User: How can a small protein grip a site where alanines and serines mingle with larger hydrophobic side chains, histidines and a pair of acids? It has to cover nonpolar surface without leaving polar groups stranded. The target is a ComEA family DNA-binding protein from Cyanobacteriota.

Target sequence: MSLDQPKSPFIKLRGQLNPLRQRLQSDPYCRLQSYQEVKLAAELGFCLDVNRATVDDWLRLPGLSIHQARSLVSLSHAGVAFHCLEDVAAALGMPPAALTPLLPVLDFRYYDPAEAAGLVPVRVNQATVDDLCQVPRIDPQTARAIIYDRNWRGPFQNAAEFQQRLHVPPDWMAHLIHYLRF

Starting minibinder, 70 residues: MSEEARFERWRRRFKRRFNGDSDFLSDEELLEAFLNILQYRSERYGREGFTEEAFDRFFRRLRRYRRRRR

Structure prediction before any mutation:
Amino acid sequence: MSLDQPKSPFIKLRGQLNPLRQRLQSDPYCRLQSYQEVKLAAELGFCLDVNRATVDDWLRLPGLSIHQARSLVSLSHAGVAFHCLEDVAAALGMPPAALTPLLPVLDFRYYDPAEAAGLVPVRVNQATVDDLCQVPRIDPQTARAIIYDRNWRGPFQNAAEFQQRLHVPPDWMAHLIHYLRF
Amino acid sequence: MSEEARFERWRRRFKRRFNGDSDFLSDEELLEAFLNILQYRSERYGREGFTEEAFDRFFRRLRRYRRRRR
Repeated sequence: MSLDQPKSPFIKLRGQLNPLRQRLQSDPYCRLQSYQEVKLAAELGFCLDVNRATVDDWLRLPGLSIHQARSLVSLSHAGVAFHCLEDVAAALGMPPAALTPLLPVLDFRYYDPAEAAGLVPVRVNQATVDDLCQVPRIDPQTARAIIYDRNWRGPFQNAAEFQQRLHVPPDWMAHLIHYLRF
Repeated sequence: MSEEARFERWRRRFKRRFNGDSDFLSDEELLEAFLNILQYRSERYGREGFTEEAFDRFFRRLRRYRRRRR
């Protein structure tokens, strides 16, 4: 049993994790020195809230300069919410692939609470194309497809029906549920 | 494309306002980063999300943040 147990955030790994844990706990300026250490740090429960991170927090990650860290923090304090890796990449003028190794420790949590707390949901059964385009990541082509289906098959009764009729992928549905009302 | 032309006009307009108040070289880079995010979202989502209101909010918050850090 113990030799074949599934990985979990509570099942710590080999001896490399104890020295890394001690470094992370004892030195607030400790930099992760490789993308492998990023992966191990994620398994230890280390995460960086990209929308609340300090300059020092960002500087713990490999591959980021102090200038880049300052830019991300300044944007966050100026009201820019990072919703996904691609937002961070755009802010830094980098391809998203360059930041993918950091993704295991990046947490985009701020997006979910702010959206739930401050948004008027879009009423899908009465929405125009412009209304649906208020939802982040919905483009006009997608909005027209939603309205076309609504007109063809009638109003959507609930989120499950919406997902089934439009074949909405689960990750998209997890995003949309914060914005739509039936 | 017209979307690119519209974005370039906004970029130049905002740079002129921003440069009149810049204390740091990084202020221009921050404006570019902000505009890059907006351009990415516009291209991905088909939204024309640039407004004077969004820019004014960004600029006020950036100045407020910079004053606290000084």

Model: Each design makes replacements in the incumbent, the best binder so far, and is compared with it. The complexes are models, so every structure and binding outcome here is predicted rather than measured.

User: I need a binder at least as good as the starting one. Does A33Q with Y40W clear that bar?

Model: Yes, it is predicted to surpass it, and becomes the incumbent. The start has no reliable placement on the target. Now, on binder helix 2, Q33 hydrogen-bonds to target S71 and rests against L75 and A91. Binder W40 covers target E86, D87 and A90, with a hydrogen bond to D87. Both side chains combine packing surface with a polar group, which plausibly suits this mixed site, though neither can be credited alone.

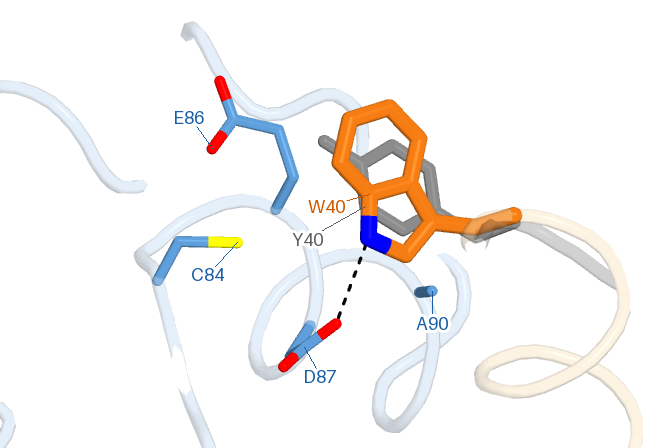
Y40W near target C84, E86, D87 and A90, with the old side chain gray, the new one orange and target residues blue. In every panel, a dashed line is a polar contact in that particular model; the text goes by what most predictions agree on, which may be fewer bonds.

User: Is binding gained or reduced with R66M?

Model: Sharply reduced, in the prediction. R66, on binder helix 3, has no stable target contact, yet with methionine there the binder finds no dependable position. The contacts don't explain the loss.

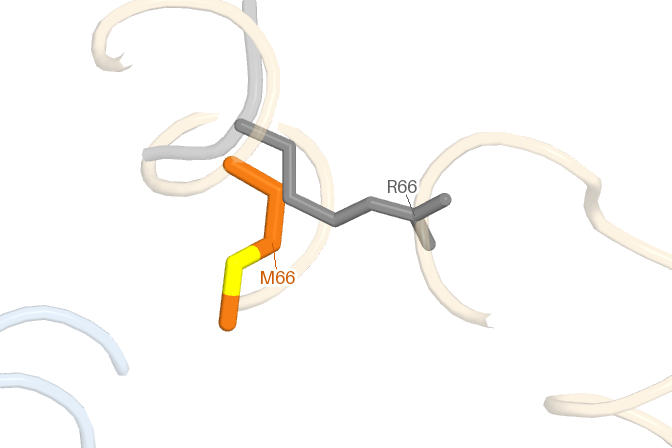
R66M, with no target residue close enough to draw.

User: How does E48R with Y65F look for binding?

Model: Poor; predicted binding deteriorates. Binder loop residue E48 has no lasting partner, whereas R48 meets target V122 and forms a salt bridge with D131. On helix 3, Y65 lies against target S74 and H77, but F65, lacking the hydroxyl, keeps only H77. The binder also shifts, and its E29 stops packing against target H67. These losses may outweigh the new salt bridge.

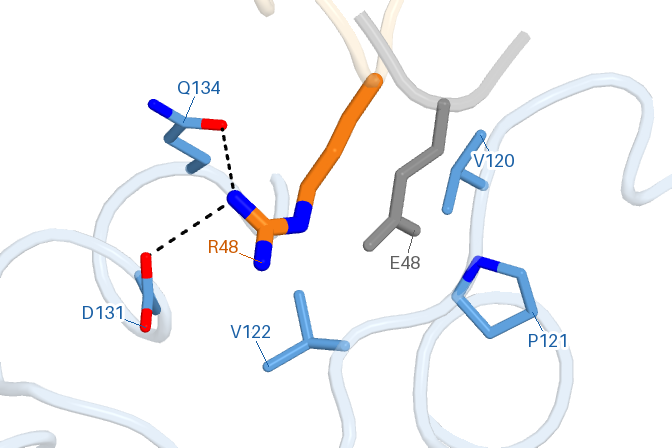
E48R with target V120, P121, V122, D131 and Q134.

User: Does L30K at least match the incumbent?

Model: No, it is predicted to fall far short. L30, on binder helix 2, nestles against target S74 and L75, and the lysine design has no convincing placement. The likely cost is putting a charge where leucine supplies a nonpolar contact.

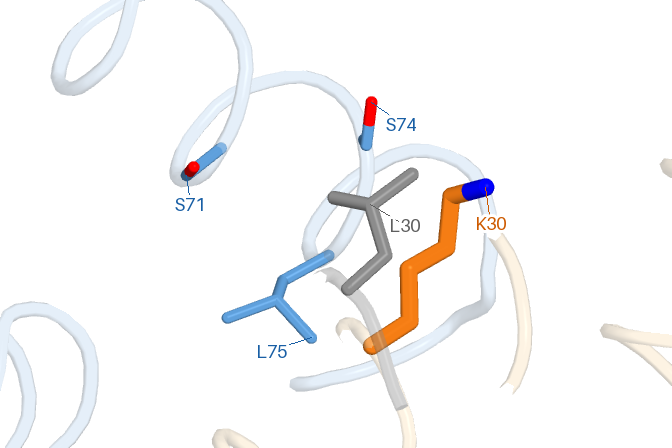
L30K with target S71, S74 and L75.

User: Does Q33W gain binding or lose it?

Model: It loses a great deal of predicted binding, and no clear docking emerges. Glutamine offers target S71 a hydrogen bond while fitting beside L75 and A91. A rigid, bulky indole probably cannot do both.

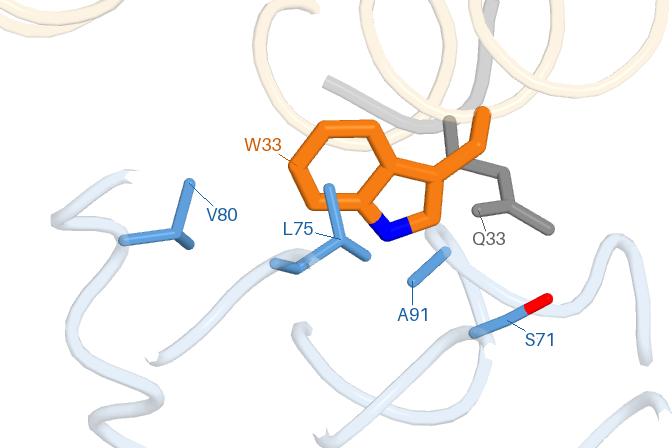
Q33W with target S71, L75, V80 and A91.

User: What is the outlook for L30V with Y65W?

Model: Poor, with weaker binding expected and an uncertain placement. In the incumbent, L30 touches target S74 and L75, and Y65 touches target S74 and H77. Valine is shorter and less comfortable in a helix, while tryptophan needs more room than tyrosine. Either could be responsible.

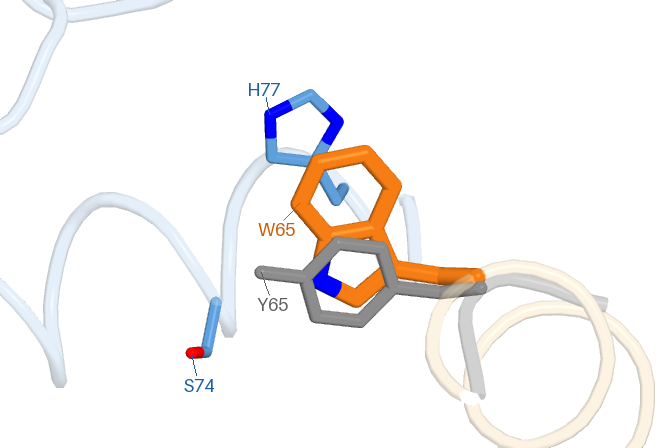
Y65W with target S74 and H77.

User: Is F24S with F58A at least as good as the incumbent?

Model: No, it is predicted to be far worse, with no settled position. F58, on binder helix 3, sits against the hydrophobic target residues L75, A78 and V80, which alanine would struggle to reach. F24, on helix 2, makes no regular target contact but might support the binder's own fold, so the blame cannot be assigned to one.

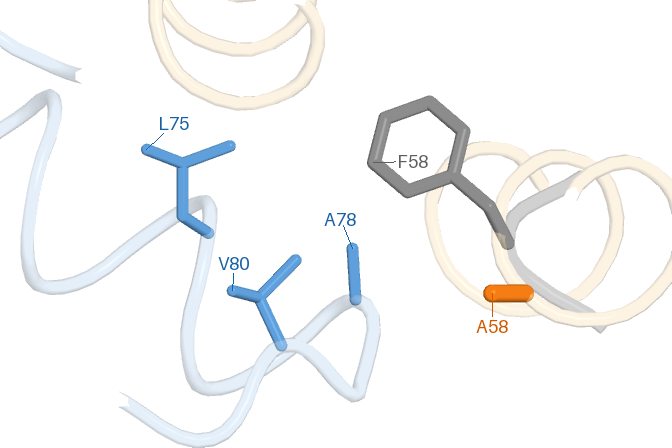
F58A with target L75, A78 and V80.

User: Is binding gained or reduced with W40K and E48Q?

Model: Reduced, by the prediction, and the docking becomes unreliable. Lysine might seem a natural partner for target E86 and D87, but W40 spreads across both and A90, and hydrogen-bonds to D87. Charge may be an inadequate substitute for that broad ring. Binder E48 has no stable contact to lose, though its replacement could still contribute.

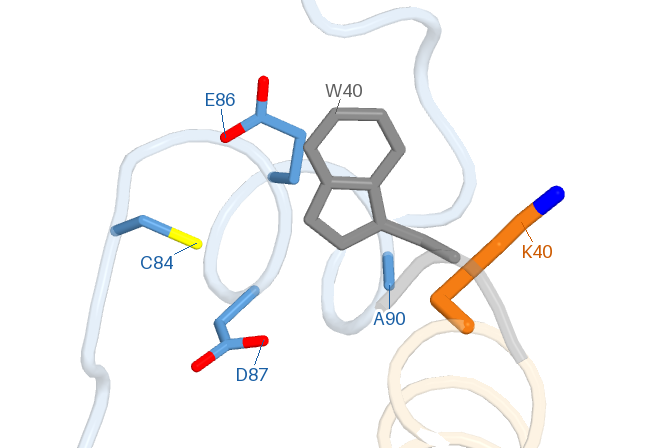
W40K with target C84, E86, D87 and A90.

User: How does Q33F with F58V look?

Model: Very poor; modelled binding drops steeply and no trustworthy placement remains. Phenylalanine cannot make glutamine's hydrogen bond to target S71, and valine offers target L75, A78 and V80 less surface than the ring it replaces. Both may hurt.

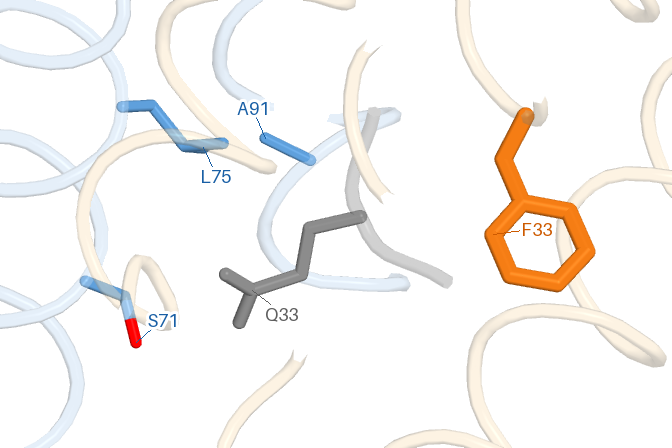
Q33F with target S71, L75 and A91.

User: Does Q33L with F58L clear the incumbent's bar?

Model: No, it misses by a wide predicted margin, without a well-defined complex. Leucine is near glutamine in size but has no polar group for target S71. At binder position 58 it stays hydrophobic but gives up the flat ring against target L75, A78 and V80. Rough resemblance seems insufficient in at least one place.

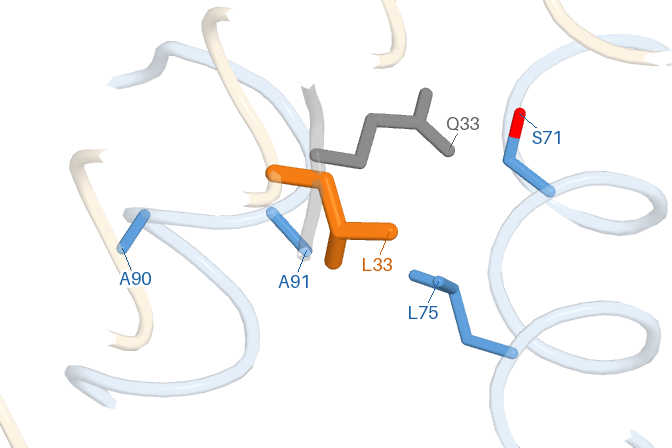
Q33L with target S71, L75, A90 and A91.

User: Does binding rise or fall with Q33M and L62A?

Model: It is predicted to fall heavily, leaving the placement unresolved. Methionine is flexible like glutamine but lacks the amide that bonds to target S71. On binder helix 3, alanine trims away the L62 side chain that meets target A78. Every design replacing Q33 so far loses that amide and fares badly, which suggests it matters, although only Q33W tests the position alone.

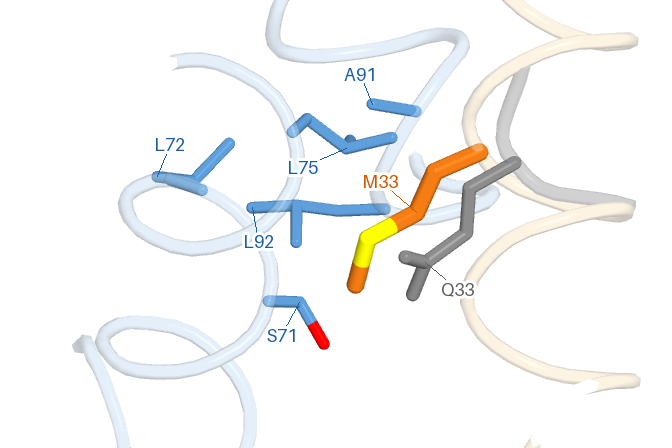
Q33M with target S71, L72, L75, A91 and L92.

User: How does R69Q look for binding?

Model: Promising: predicted binding improves, and this design becomes the incumbent. Neither arginine nor glutamine holds a target contact from this spot near the end of binder helix 3. The replacement removes a positive charge and the binder shifts on the target, but no direct contact accounts for the gain.

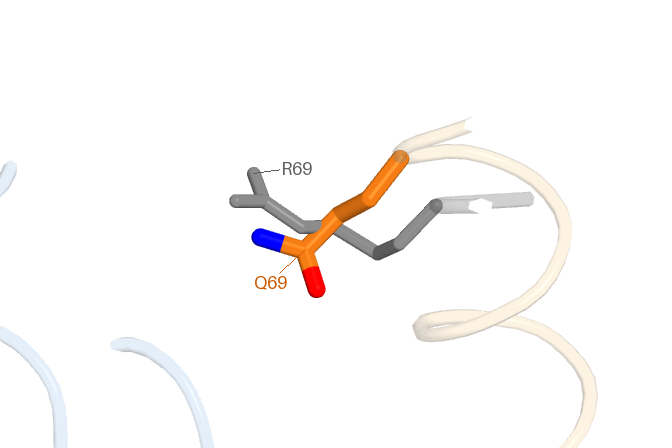
R69Q, with no target residue near enough to show.

User: Does I37T with R68Y hold its own against this incumbent?

Model: No, its computed binding is much worse, with no secure docking. I37, on binder helix 2, fits against target F82 and A91, and the smaller, more polar threonine probably suits that hydrophobic spot poorly. Binder R68 has no consistent target contact, but its replacement cannot be cleared of blame.

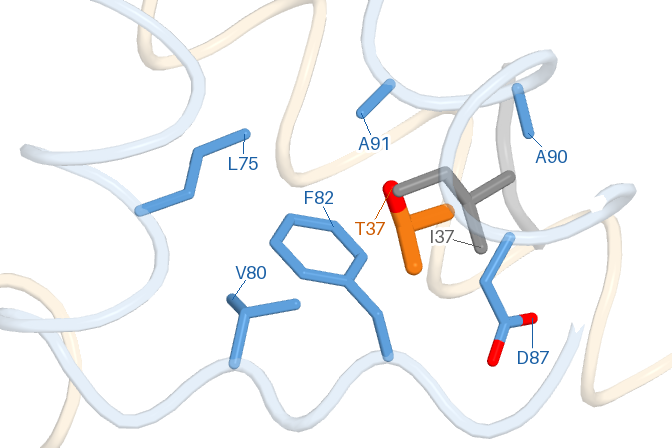
I37T with target L75, V80, F82, D87, A90 and A91.

User: With Q69 now in the binder, is binding gained or reduced by R66M?

Model: Greatly reduced in the model, and again the placement is uncertain. In this incumbent R66 just grazes target S74, which seems too little to explain the effect. Arginine might help through overall charge or the binder's own structure, but that is conjecture.

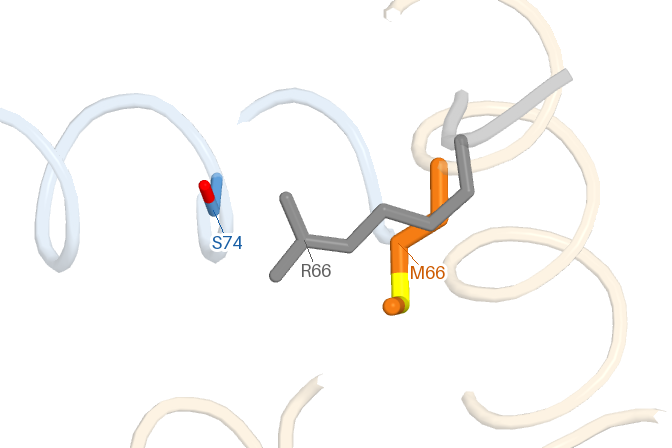
R66M with target S74.

User: What are the prospects for L25E with F59L?

Model: Good: binding is predicted to improve, and both replacements pass into the new incumbent. Neither binder position, 25 on helix 2 or 59 on helix 3, steadily touches the target before or after. Binder F58 even loses its contact with target L75. The interface contacts leave this gain unexplained, and the two replacements cannot be separated.

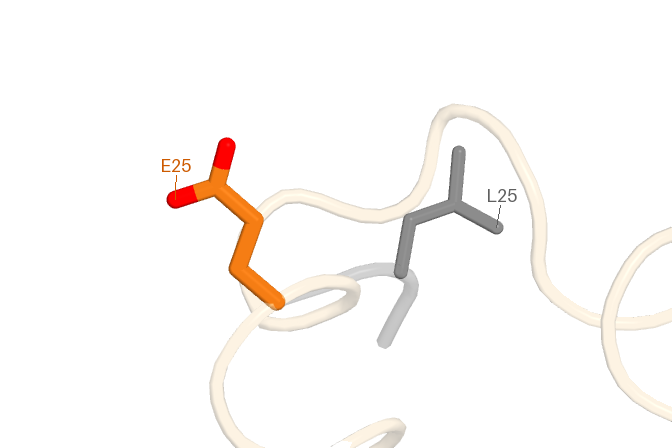
L25E, with no target residue within drawing range.

User: Does M1P reach the incumbent's level?

Model: Yes, it roughly matches it in predicted binding, so the incumbent stays. The binder's first residue lies in a loop and has no persistent target contact in either form. Elsewhere, binder N36 loses its hydrogen bond to the backbone of target A90, at no evident cost.

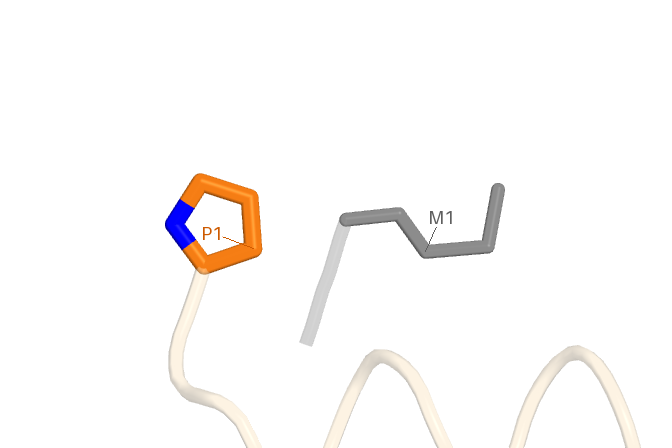
M1P, with no target residue close enough to appear.

User: Is binding gained or reduced with I37M and L62M?

Model: Much reduced, according to the prediction, with no reliable complex. Binder I37 now packs against target F82, D87 and A91, while binder L62 only brushes target A78. Methionine is also hydrophobic, but longer and unbranched. Losing isoleucine's compact shape is a plausible cause, though L62M may share in it.

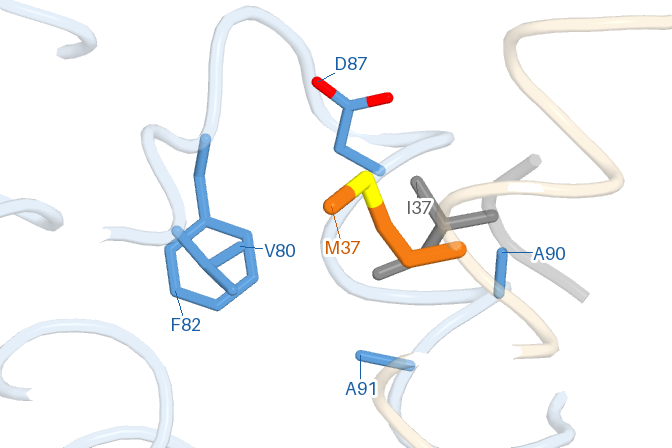
I37M with target V80, F82, D87, A90 and A91.

User: Which design comes out best overall?

Model: The one carrying L25E, A33Q, Y40W, F59L and R69Q. Its predicted binding is far better than the start's, and its interface is modelled with confidence.

Its sequence: MSEEARFERWRRRFKRRFNGDSDFESDEELLEQFLNILQWRSERYGREGFTEEAFDRFLRRLRRYRRRQR

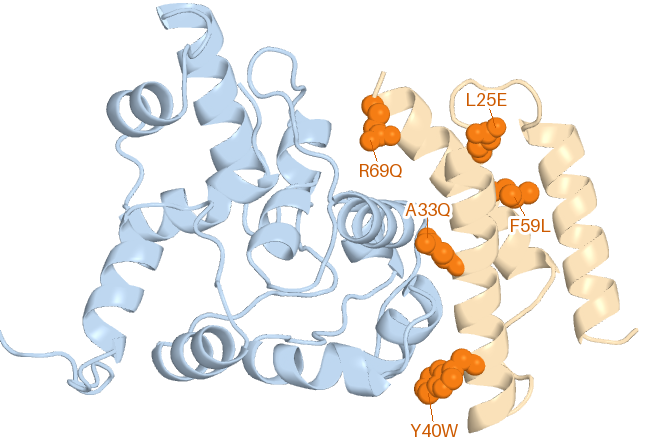
The whole final complex, with the target pale blue, the binder pale orange and side chains that differ from the start as orange spheres.

User: So what does this target want from a binder?

Model: The predictions favor close hydrophobic packing with well-placed polar partners, carried mostly by binder helix 2. There, nonpolar L30 meets target S71, S74 and L75; F34 meets target V80; and branched I37 meets target F82, D87 and A91. Position 33 appears to need an amide that can bond to target S71, and position 40 a broad ring over target E86 and A90.

The final model also has hydrogen bonds from binder E29 to target H67, and from binder N36 and R41 to the backbones of target A90 and A81 respectively. Binder R41 adds a salt bridge with target D87. These three binder positions and F34 are untested by replacement.

On helix 3, the predictions favor aromatic F58 against target A78 and V80, and Y65 against target S74 and H77, with binder R61 also resting on target A78. They favor arginine at 66, glutamine at 69, and E25 together with L59, for reasons the contacts don't reveal. They argue against lysine at 30, tryptophan at 33 and methionine at 66. Less certainly, because the evidence comes from paired replacements, they discourage other nonpolar residues at 33, reshaping I37, and giving up the rings at 40 and 58.